# Reading the interface between a minibinder and a DUF732 protein

The target was a DUF732 domain-containing protein from Streptomyces, possibly one domain of a longer chain.

Target sequence: PKPSAAAPVKPATGNGIPSPDAGQQATLVRALRAVEPALVTKEDRAVSRARDVCTDIKGGKDAATVQRNARSRFEGGTVPSLTDDQAANIVTAVRSSFCG

Starting binder, a helical design of 93 residues: NRMALRIARMAVRIFERLAKRAGKSKDPQAGLKVLNGLYDAVEDLFSFLKEQFPKLAERVDKLMQEVKKADRKVRKKLIERAKAAGLSPNVNN

Predicted starting complex, target first:
């Protein structure tokens, strides 16, 4: 049985999307650097993008959509392109560091 | 929320105009520095708008893709010019 998690309750800001603490941020940054050092040139930017990925995860999007959106969110600026493997690793980094 | 979308659309147009100007810089490294700053500023704004107006997040993300498209076009040319001049295309703000 699927729980009716789609109830019309409006989530409060902050209740739906966790923010990493300092230790979680260090874990996230280390994992993202292993994928591509350019992803973490600005750590605050990397955290912001990771929270957007977490929003997709918590919003119940399927795995392919989460991965595709993660690639799109982290591409741009000084990171001109990412591979599918890099995008999958980004999702893993977000899940393992603070998002679950 | 209609104000937030107007702000976002305006930011796209301003970014496109200023990015094009940065692309015409005689010094491609200076152009890249300006472009990096402009890109970061738009990202900050759109992140703020998405936090303030969560229901608009997908529309704001769509507008951000327009910014990324314009950025990629200008950035590619600046990088090519830097490499042709024997300069590093990797610049810090």
């Amino acid at each position: 049985p699927k729980p009716s998690a789609a109830a019309p309750v409006k989530p409060a800001t902050g209740n739906g999307i966790p923010s990493p603490d300092a230790g979680q941020q260090a874990t996230l940054v280390r994992a993202l650097r292993a994928v591509e050092p350019a992803l973490v040139t600005k750590e605050d930017r990397a955290v912001s993008r990771a929270r957007d990925v977490c929003t997709d995860i918590k919003g119940g999007k399927d795995a392919a959509t989460v991965q595709r959106n993660a690639r799109s969110r982290f591409e741009g600026g000084t990171v001109p392109s990412l591979t599918d493997d890099q995008a999958a690793n980004i999702v893993t980094a977000v899940r393992s560091s603070f998002c679950g | 929320n209609r104000m937030a979308l107007r702000i976002a659309r305006m930011a796209v147009r301003i970014f496109e105009r200023l990015a094009k100007r940065a692309g015409k810089s005689k010094d491609p490294q200076a152009g890249l520095k300006v472009l990096n700053g402009l890109y970061d500023a738009v990202e900050d704004l759109f992140s703020f708008l998405k936090e303030q107006f969560p229901k608009l997040a997908e529309r704001v993300d769509k507008l951000m893709q327009e910014v990324k498209k314009a950025d990629r076009k200008v950035r590619k040319k600046l990088i090519e010019r830097a490499k042709a001049a024997g300069l590093s295309p990797n610049v810090n703000n």

The site combined a charged helical surface, including target Arg45, Ser48, Arg49, Arg51, Asp52, Ser72 and Arg73, with loops carrying Lys42 and the stretch Glu75, Gly76, Gly77 and Thr78. The binder faced it with its second and third helices.

Every structure and change in binding described here was computed, not measured. Each variant was built on and compared with the best design so far, called the template.

## Asp40 to Glu and Arg75 to Gln

This variant was predicted to bind far less tightly than the template. Binder Asp40, on helix 2, had formed a salt bridge with target Lys42. Binder Arg75, on helix 3, had lain against target Gly77 and hydrogen-bonded to its backbone. The variant could not be placed reliably, and either change might have been responsible.

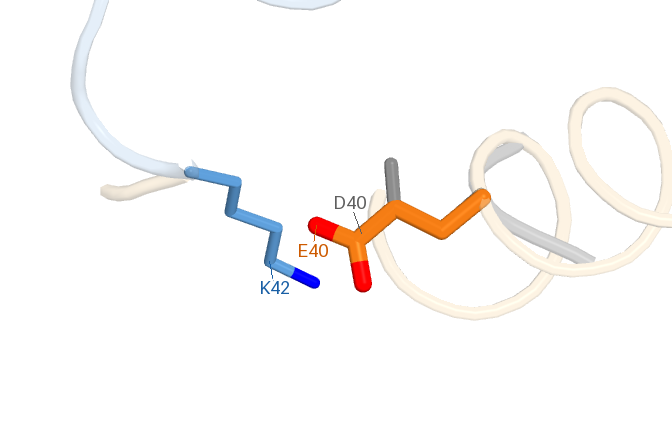
Asp40 to Glu near target Lys42, with the variant overlaid on the template's pose, the old side chain gray, the new one orange and the target blue. These views use one predicted model apiece and draw its polar contacts as dashes; the description keeps to bonds found in a majority of the models.

## Glu43 to Leu and Glu51 to Arg

Modelled against the target, this pair gave a large loss in affinity. On helix 2, binder Glu43 had rested against target Arg45 and formed salt bridges with it and Arg49, while Glu51 only grazed target Thr13 and Arg51. No dependable pose emerged. Removing acids and adding a base plausibly suited this arginine-rich surface poorly.

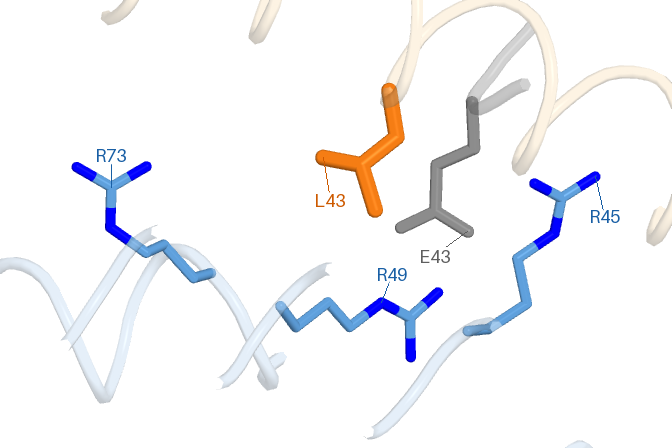
Glu43 to Leu beside target Arg45, Arg49 and Arg73.

## Lys55 to His and Asn93 to His

These changes did essentially nothing to predicted binding. Binder position 55, on helix 3, had no lasting target contact with either side chain. The terminal Asn93 had just brushed target Lys42, and histidine gave up that touch.

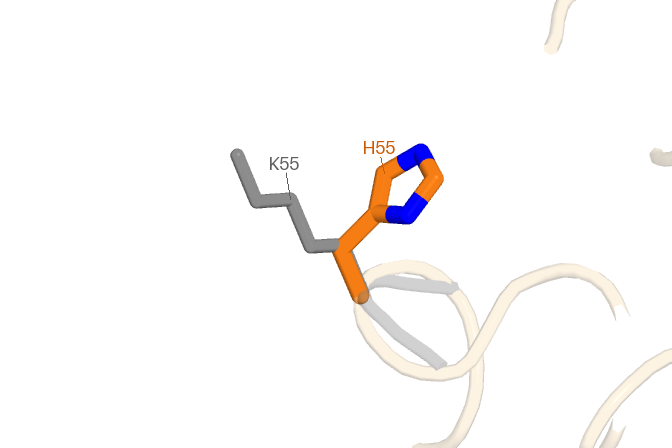
Lys55 to His, with the template overlaid on the new pose and no target residue close enough to draw.

## Glu66 to Gln and Asp71 to Leu

With these helix 3 changes in place, predicted binding stayed about level. Binder position 66 remained outside the interface, while Leu71 lost the aspartate's hydrogen bond to the backbone of target Gly77. The pose shifted: binder Asn36 settled against Gly77, while Lys68 and Arg75 stopped packing on the target's glycine loop. The Asp71 bond therefore looked dispensable, at least when the binder could readjust.

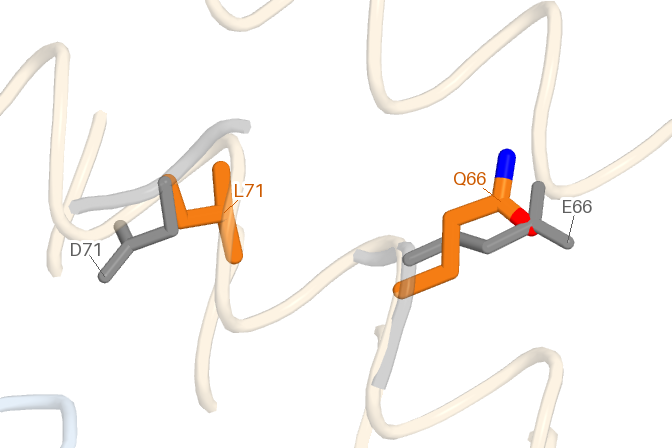
Asp71 to Leu and Glu66 to Gln, with the template overlaid on the new pose and no target residue within drawing range.

## Gly23 to Lys and Lys62 to Glu

For binding to the target, this combination was computed to be neutral. Binder positions 23, on helix 1, and 62, on helix 3, made no persistent target contact before or after, which probably explains the tolerance.

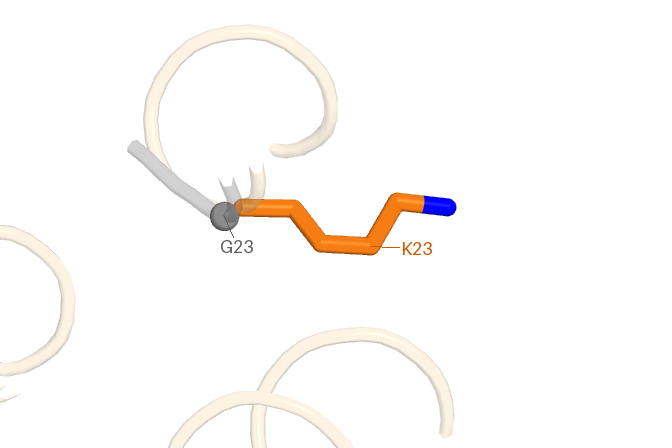
Gly23 to Lys, with no target residue near enough to show.

## Glu58 to Arg

Against the template, this change was predicted to leave binding about the same. Binder Glu58, on helix 3, had formed a salt bridge with target Lys61, and arginine put a like charge there instead. That bridge seemed to contribute little, as is common for ion pairs exposed to water.

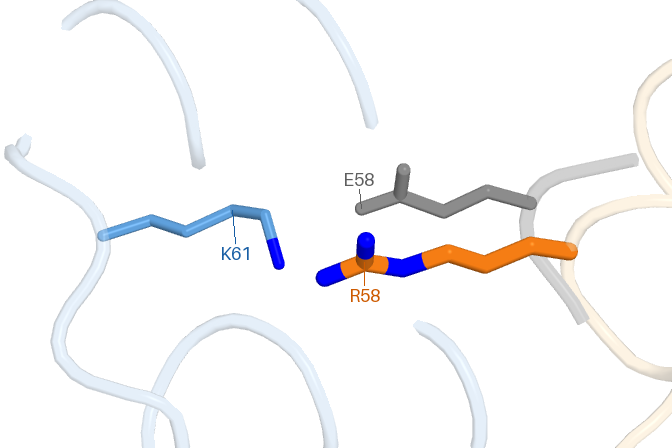
Glu58 to Arg beside target Lys61.

## Glu51 to Lys and Lys68 to Glu

This variant was expected to bind much more weakly than the template. Binder Glu51 had made only glancing contacts, but Lys68, on helix 3, had hydrogen-bonded to the backbone of target Ser72 and Glu75 and lain along Glu75 and Gly76. The variant found no convincing pose. Lys68 had more to lose, although the pairing left the cause open.

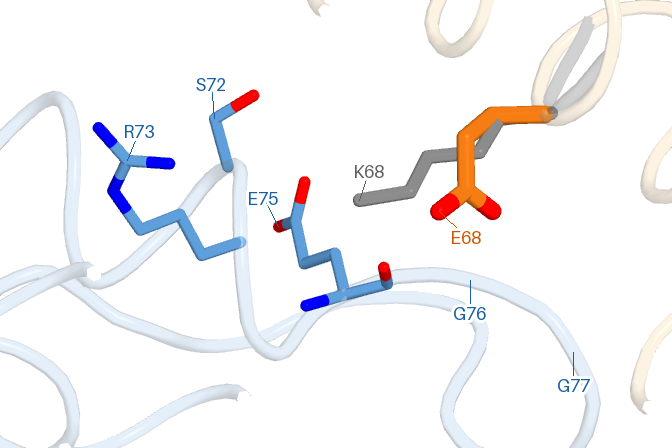
Lys68 to Glu near target Ser72, Arg73 and Glu75 to Gly77, with the variant overlaid on the template's pose.

## Arg75 to Thr

This single change produced a large computed loss in affinity, and the binder's position became uncertain. Glycine has no side chain, so target Gly77 offered exposed backbone, which the long binder Arg75 could both cover and hydrogen-bond. Threonine was probably too short to do either. The earlier glutamine may also have lacked the necessary reach or charge.

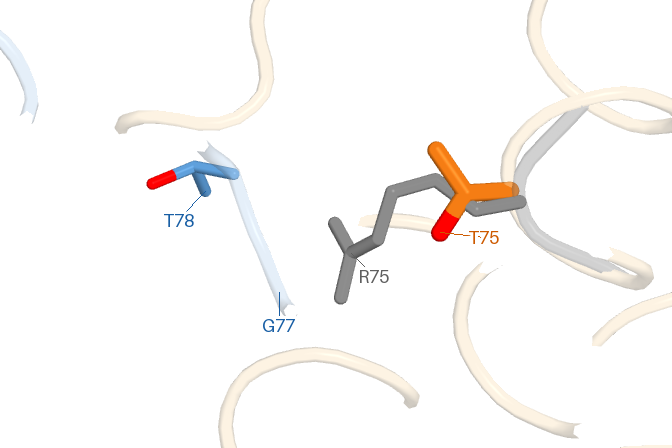
Arg75 to Thr near target Gly77 and Thr78, with the variant overlaid on the template's pose.

## Asp71 to Tyr and Arg75 to Leu

What this pair did to predicted binding was reduce it sharply. Both original helix 3 residues had hydrogen-bonded to the backbone of target Gly77, and no reliable pose survived their replacement. Since position 71 had tolerated leucine, losing Arg75 was the likelier cause, though the bulky tyrosine may have contributed.

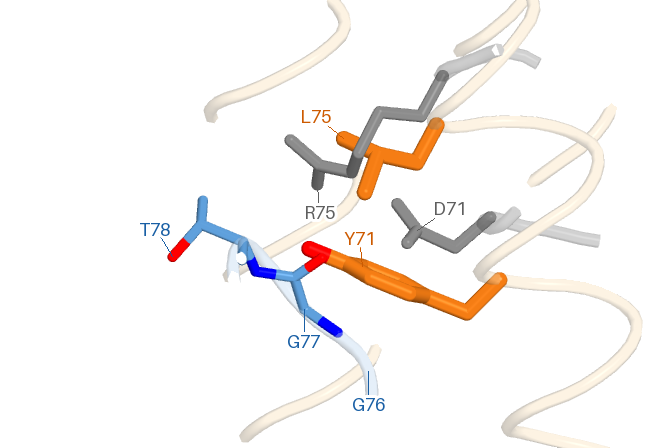
Asp71 to Tyr and Arg75 to Leu near target Gly76, Gly77 and Thr78.

## Glu43 to Leu and Glu58 to Met

With these changes in place, predicted binding fell steeply. Neither new side chain could form the old salt bridges, from binder Glu43 to target Arg45 and Arg49 or from binder Glu58 to target Lys61, and the pose was unresolved. Position 58 had already tolerated a charge reversal, so suspicion fell mainly on the loss of Glu43.

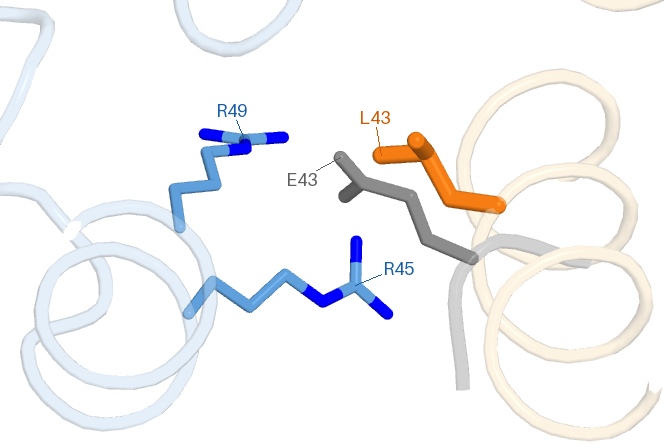
Glu43 to Leu beside target Arg45 and Arg49.

## Gln65 to Arg and Asp71 to Ser

These helix 3 changes were predicted to be detrimental to binding, though less severely than the preceding pair. Binder Gln65 had hydrogen-bonded to target Ser72, and Asp71 to the Gly77 backbone. Arginine may have been awkward beside Ser72, but without a trustworthy pose neither change could be singled out.

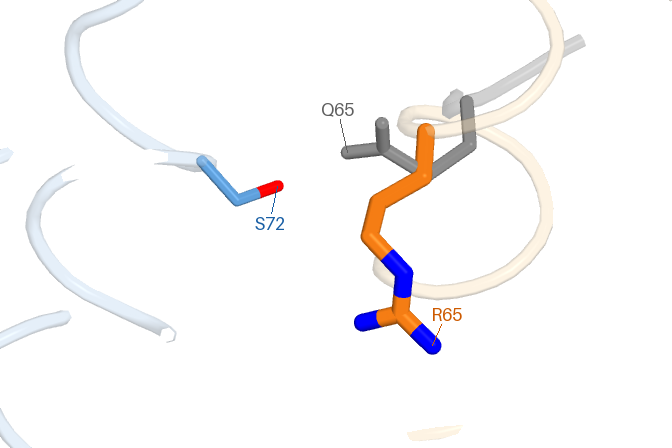
Gln65 to Arg beside target Ser72.

## Lys68 to Glu

Against the template, this change alone was predicted to make a far poorer binder, with no well-defined pose. Lysine can donate hydrogen bonds to backbone carbonyls, such as those of target Ser72 and Glu75. Glutamate cannot, and it would also bring negative charge toward Glu75. This change was enough to account for the earlier loss alongside Glu51 to Lys.

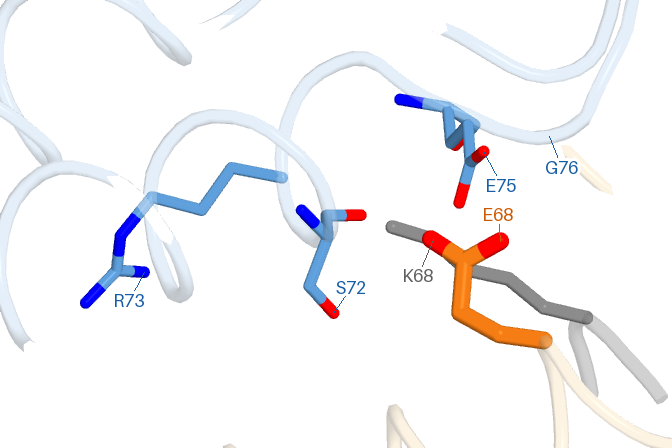
Lys68 to Glu beside target Ser72, Arg73, Glu75 and Gly76.

## Ile14 to Arg and Gly23 to Lys

This variant was predicted to bind more tightly, and it became the template. Neither helix 1 position held a steady target contact before or after, and binder Gln65 lost its hydrogen bond to target Ser72, so the contacts did not explain the gain. Lys23 had appeared in a neutral pair, which hinted at a role for Arg14 without isolating it.

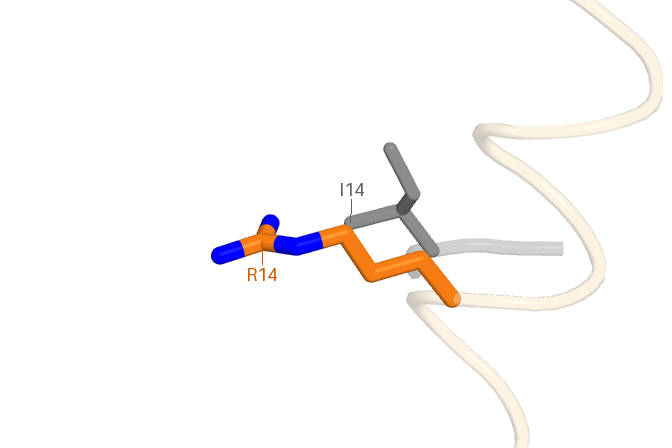
Ile14 to Arg, with no target residue close enough to draw.

## Tyr39 to Leu and Glu43 to Ser

Modelled against the target, these helix 2 changes brought a large loss in affinity. Binder Tyr39 had covered target Gly76 and Gly77, whereas leucine hardly reached Gly77. Ser43 still touched target Arg45 but lacked the salt bridges to it and Arg49. The pose moved, and binder Asp40 gained contacts with Lys42 and Arg45, apparently too little to compensate.

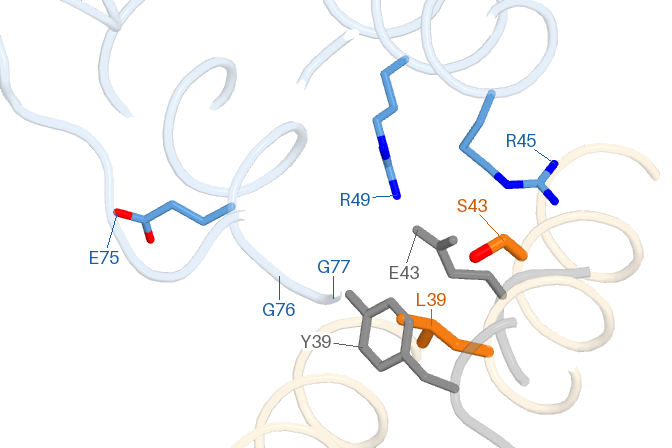
Glu43 to Ser and Tyr39 to Leu near target Arg45, Arg49, Glu75, Gly76 and Gly77.

## Asp40 to Glu and Glu43 to Tyr

The predicted effect of this pair was to reduce binding greatly, and the binder could not be placed with confidence. Glutamate kept the charge that binder Asp40 had offered target Lys42, but on a longer arm. Tyrosine removed the charge facing target Arg45 and Arg49. Losing Glu43 again seemed a likely cause, although Glu40 had also appeared in an earlier setback.

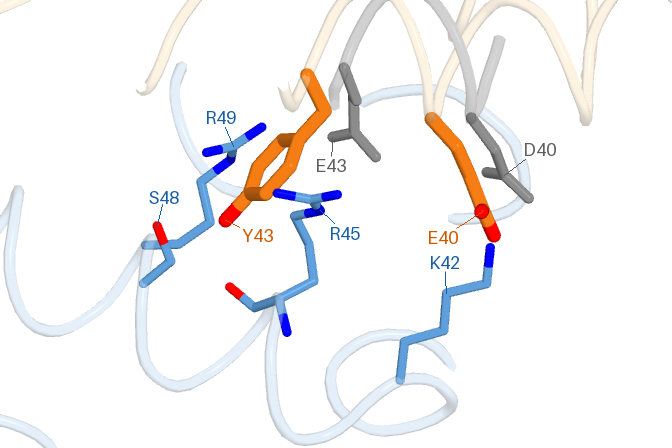
Glu43 to Tyr and Asp40 to Glu near target Lys42, Arg45, Ser48 and Arg49, with the variant overlaid on the template's pose.

## Ser47 to Asn

With asparagine in place, predicted binding rose, and the change was carried forward. In the template, binder Ser47 on helix 2 only skimmed target Arg45 and Ser48, and asparagine skimmed just Ser48. Nearby, binder Asp40 began packing against Arg45 while Glu43 stopped. The benefit may have come from this small rearrangement, since Asn47 made no firm contact itself.

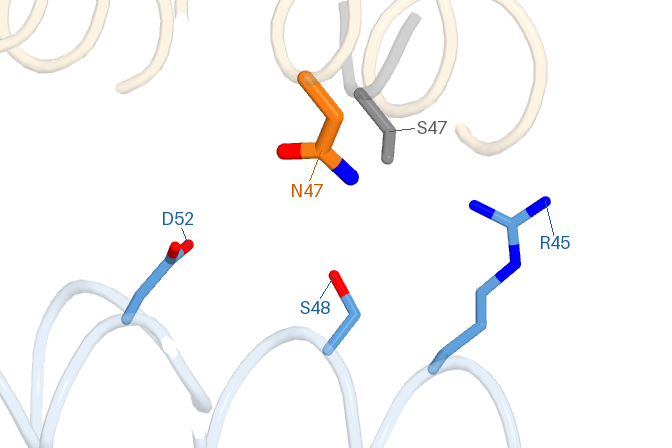
Ser47 to Asn near target Arg45, Ser48 and Asp52.

## Asp61 to Val and Arg72 to Met

For predicted binding, these helix 3 changes were strongly detrimental. Binder Asp61 had formed a salt bridge with target Arg73, and binder Arg72 with target Glu75. Valine instead rested against target Asp52 and methionine against Glu75, while binder Lys68 lost its bond to the Ser72 backbone and approached target Arg49. Nonpolar contact with acidic residues was probably a poor exchange for ion pairs.

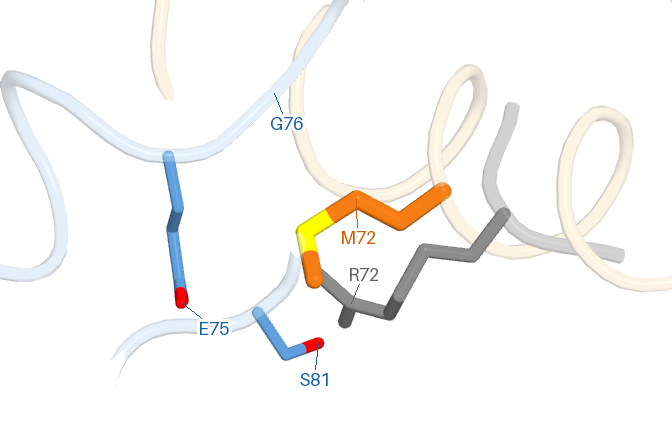
Arg72 to Met near target Glu75, Gly76 and Ser81.

## Arg2 to Asn and Asp44 to Met

Against the template, this pair was predicted to make a better binder, and both changes were kept. Binder position 2, on helix 1, stayed clear of the target. On helix 2, Met44 packed against target Arg45 in place of the aspartate's salt bridge, and binder Glu43 resumed packing there as Asp40 ceased to. Methionine can lie along an arginine while neighbouring acids satisfy its charge. That was a plausible explanation, but Met44 was never tested alone.

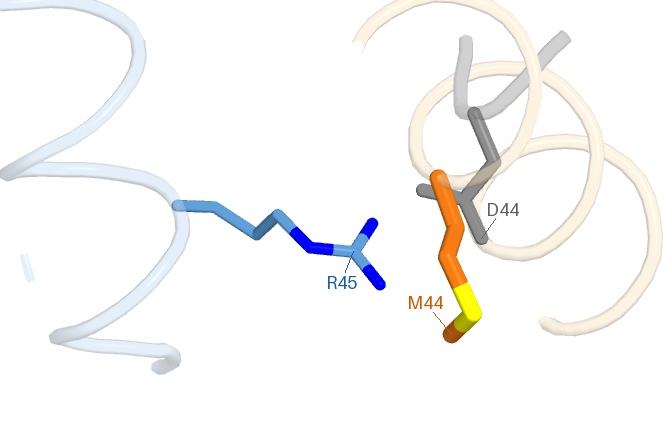
Asp44 to Met beside target Arg45.

## The final design

The best design overall carried Arg2 to Asn, Ile14 to Arg, Gly23 to Lys, Asp44 to Met and Ser47 to Asn. It was predicted to bind far better than the starting binder, with a confidently modelled interface.

Final sequence: NNMALRIARMAVRRFERLAKRAKKSKDPQAGLKVLNGLYDAVEMLFNFLKEQFPKLAERVDKLMQEVKKADRKVRKKLIERAKAAGLSPNVNN

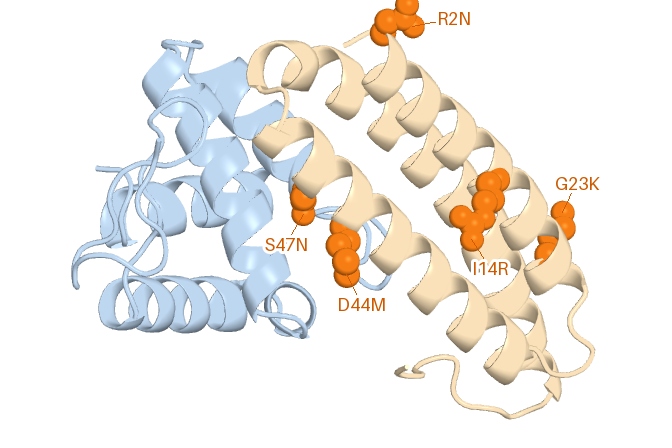
The final complex, with the target pale blue, the binder pale orange and side chains that differ from the start as orange spheres.

## What the predictions favored at this site

The clearest preference was for long, positive hydrogen-bond donors at binder positions 68 and 75. Lys68 engaged the backbone of target Ser72, Arg73 and Glu75, and Arg75 that of Gly77. Glutamate at 68 and threonine at 75 each sharply weakened predicted binding on their own.

At target Arg45 and Arg49, the predictions favored an acid at binder position 43. Every variant lacking Glu43 fared much worse, though each carried a second change. In the final model, binder Asp40 also bridged to Arg45, Met44 packed against it, and binder Glu51 paired with target Arg51. Asparagine was preferred to serine at position 47.

Evidence from paired changes also supported keeping the broad ring of binder Tyr39 over the glycine loop, and the charges of Asp61 and Arg72 opposite target Arg73 and Glu75. Positions 58 and 71 allowed some latitude. Overall, the predictions argued against stripping charge from the central ion pairs, or shortening the side chains that reached the target's exposed backbone.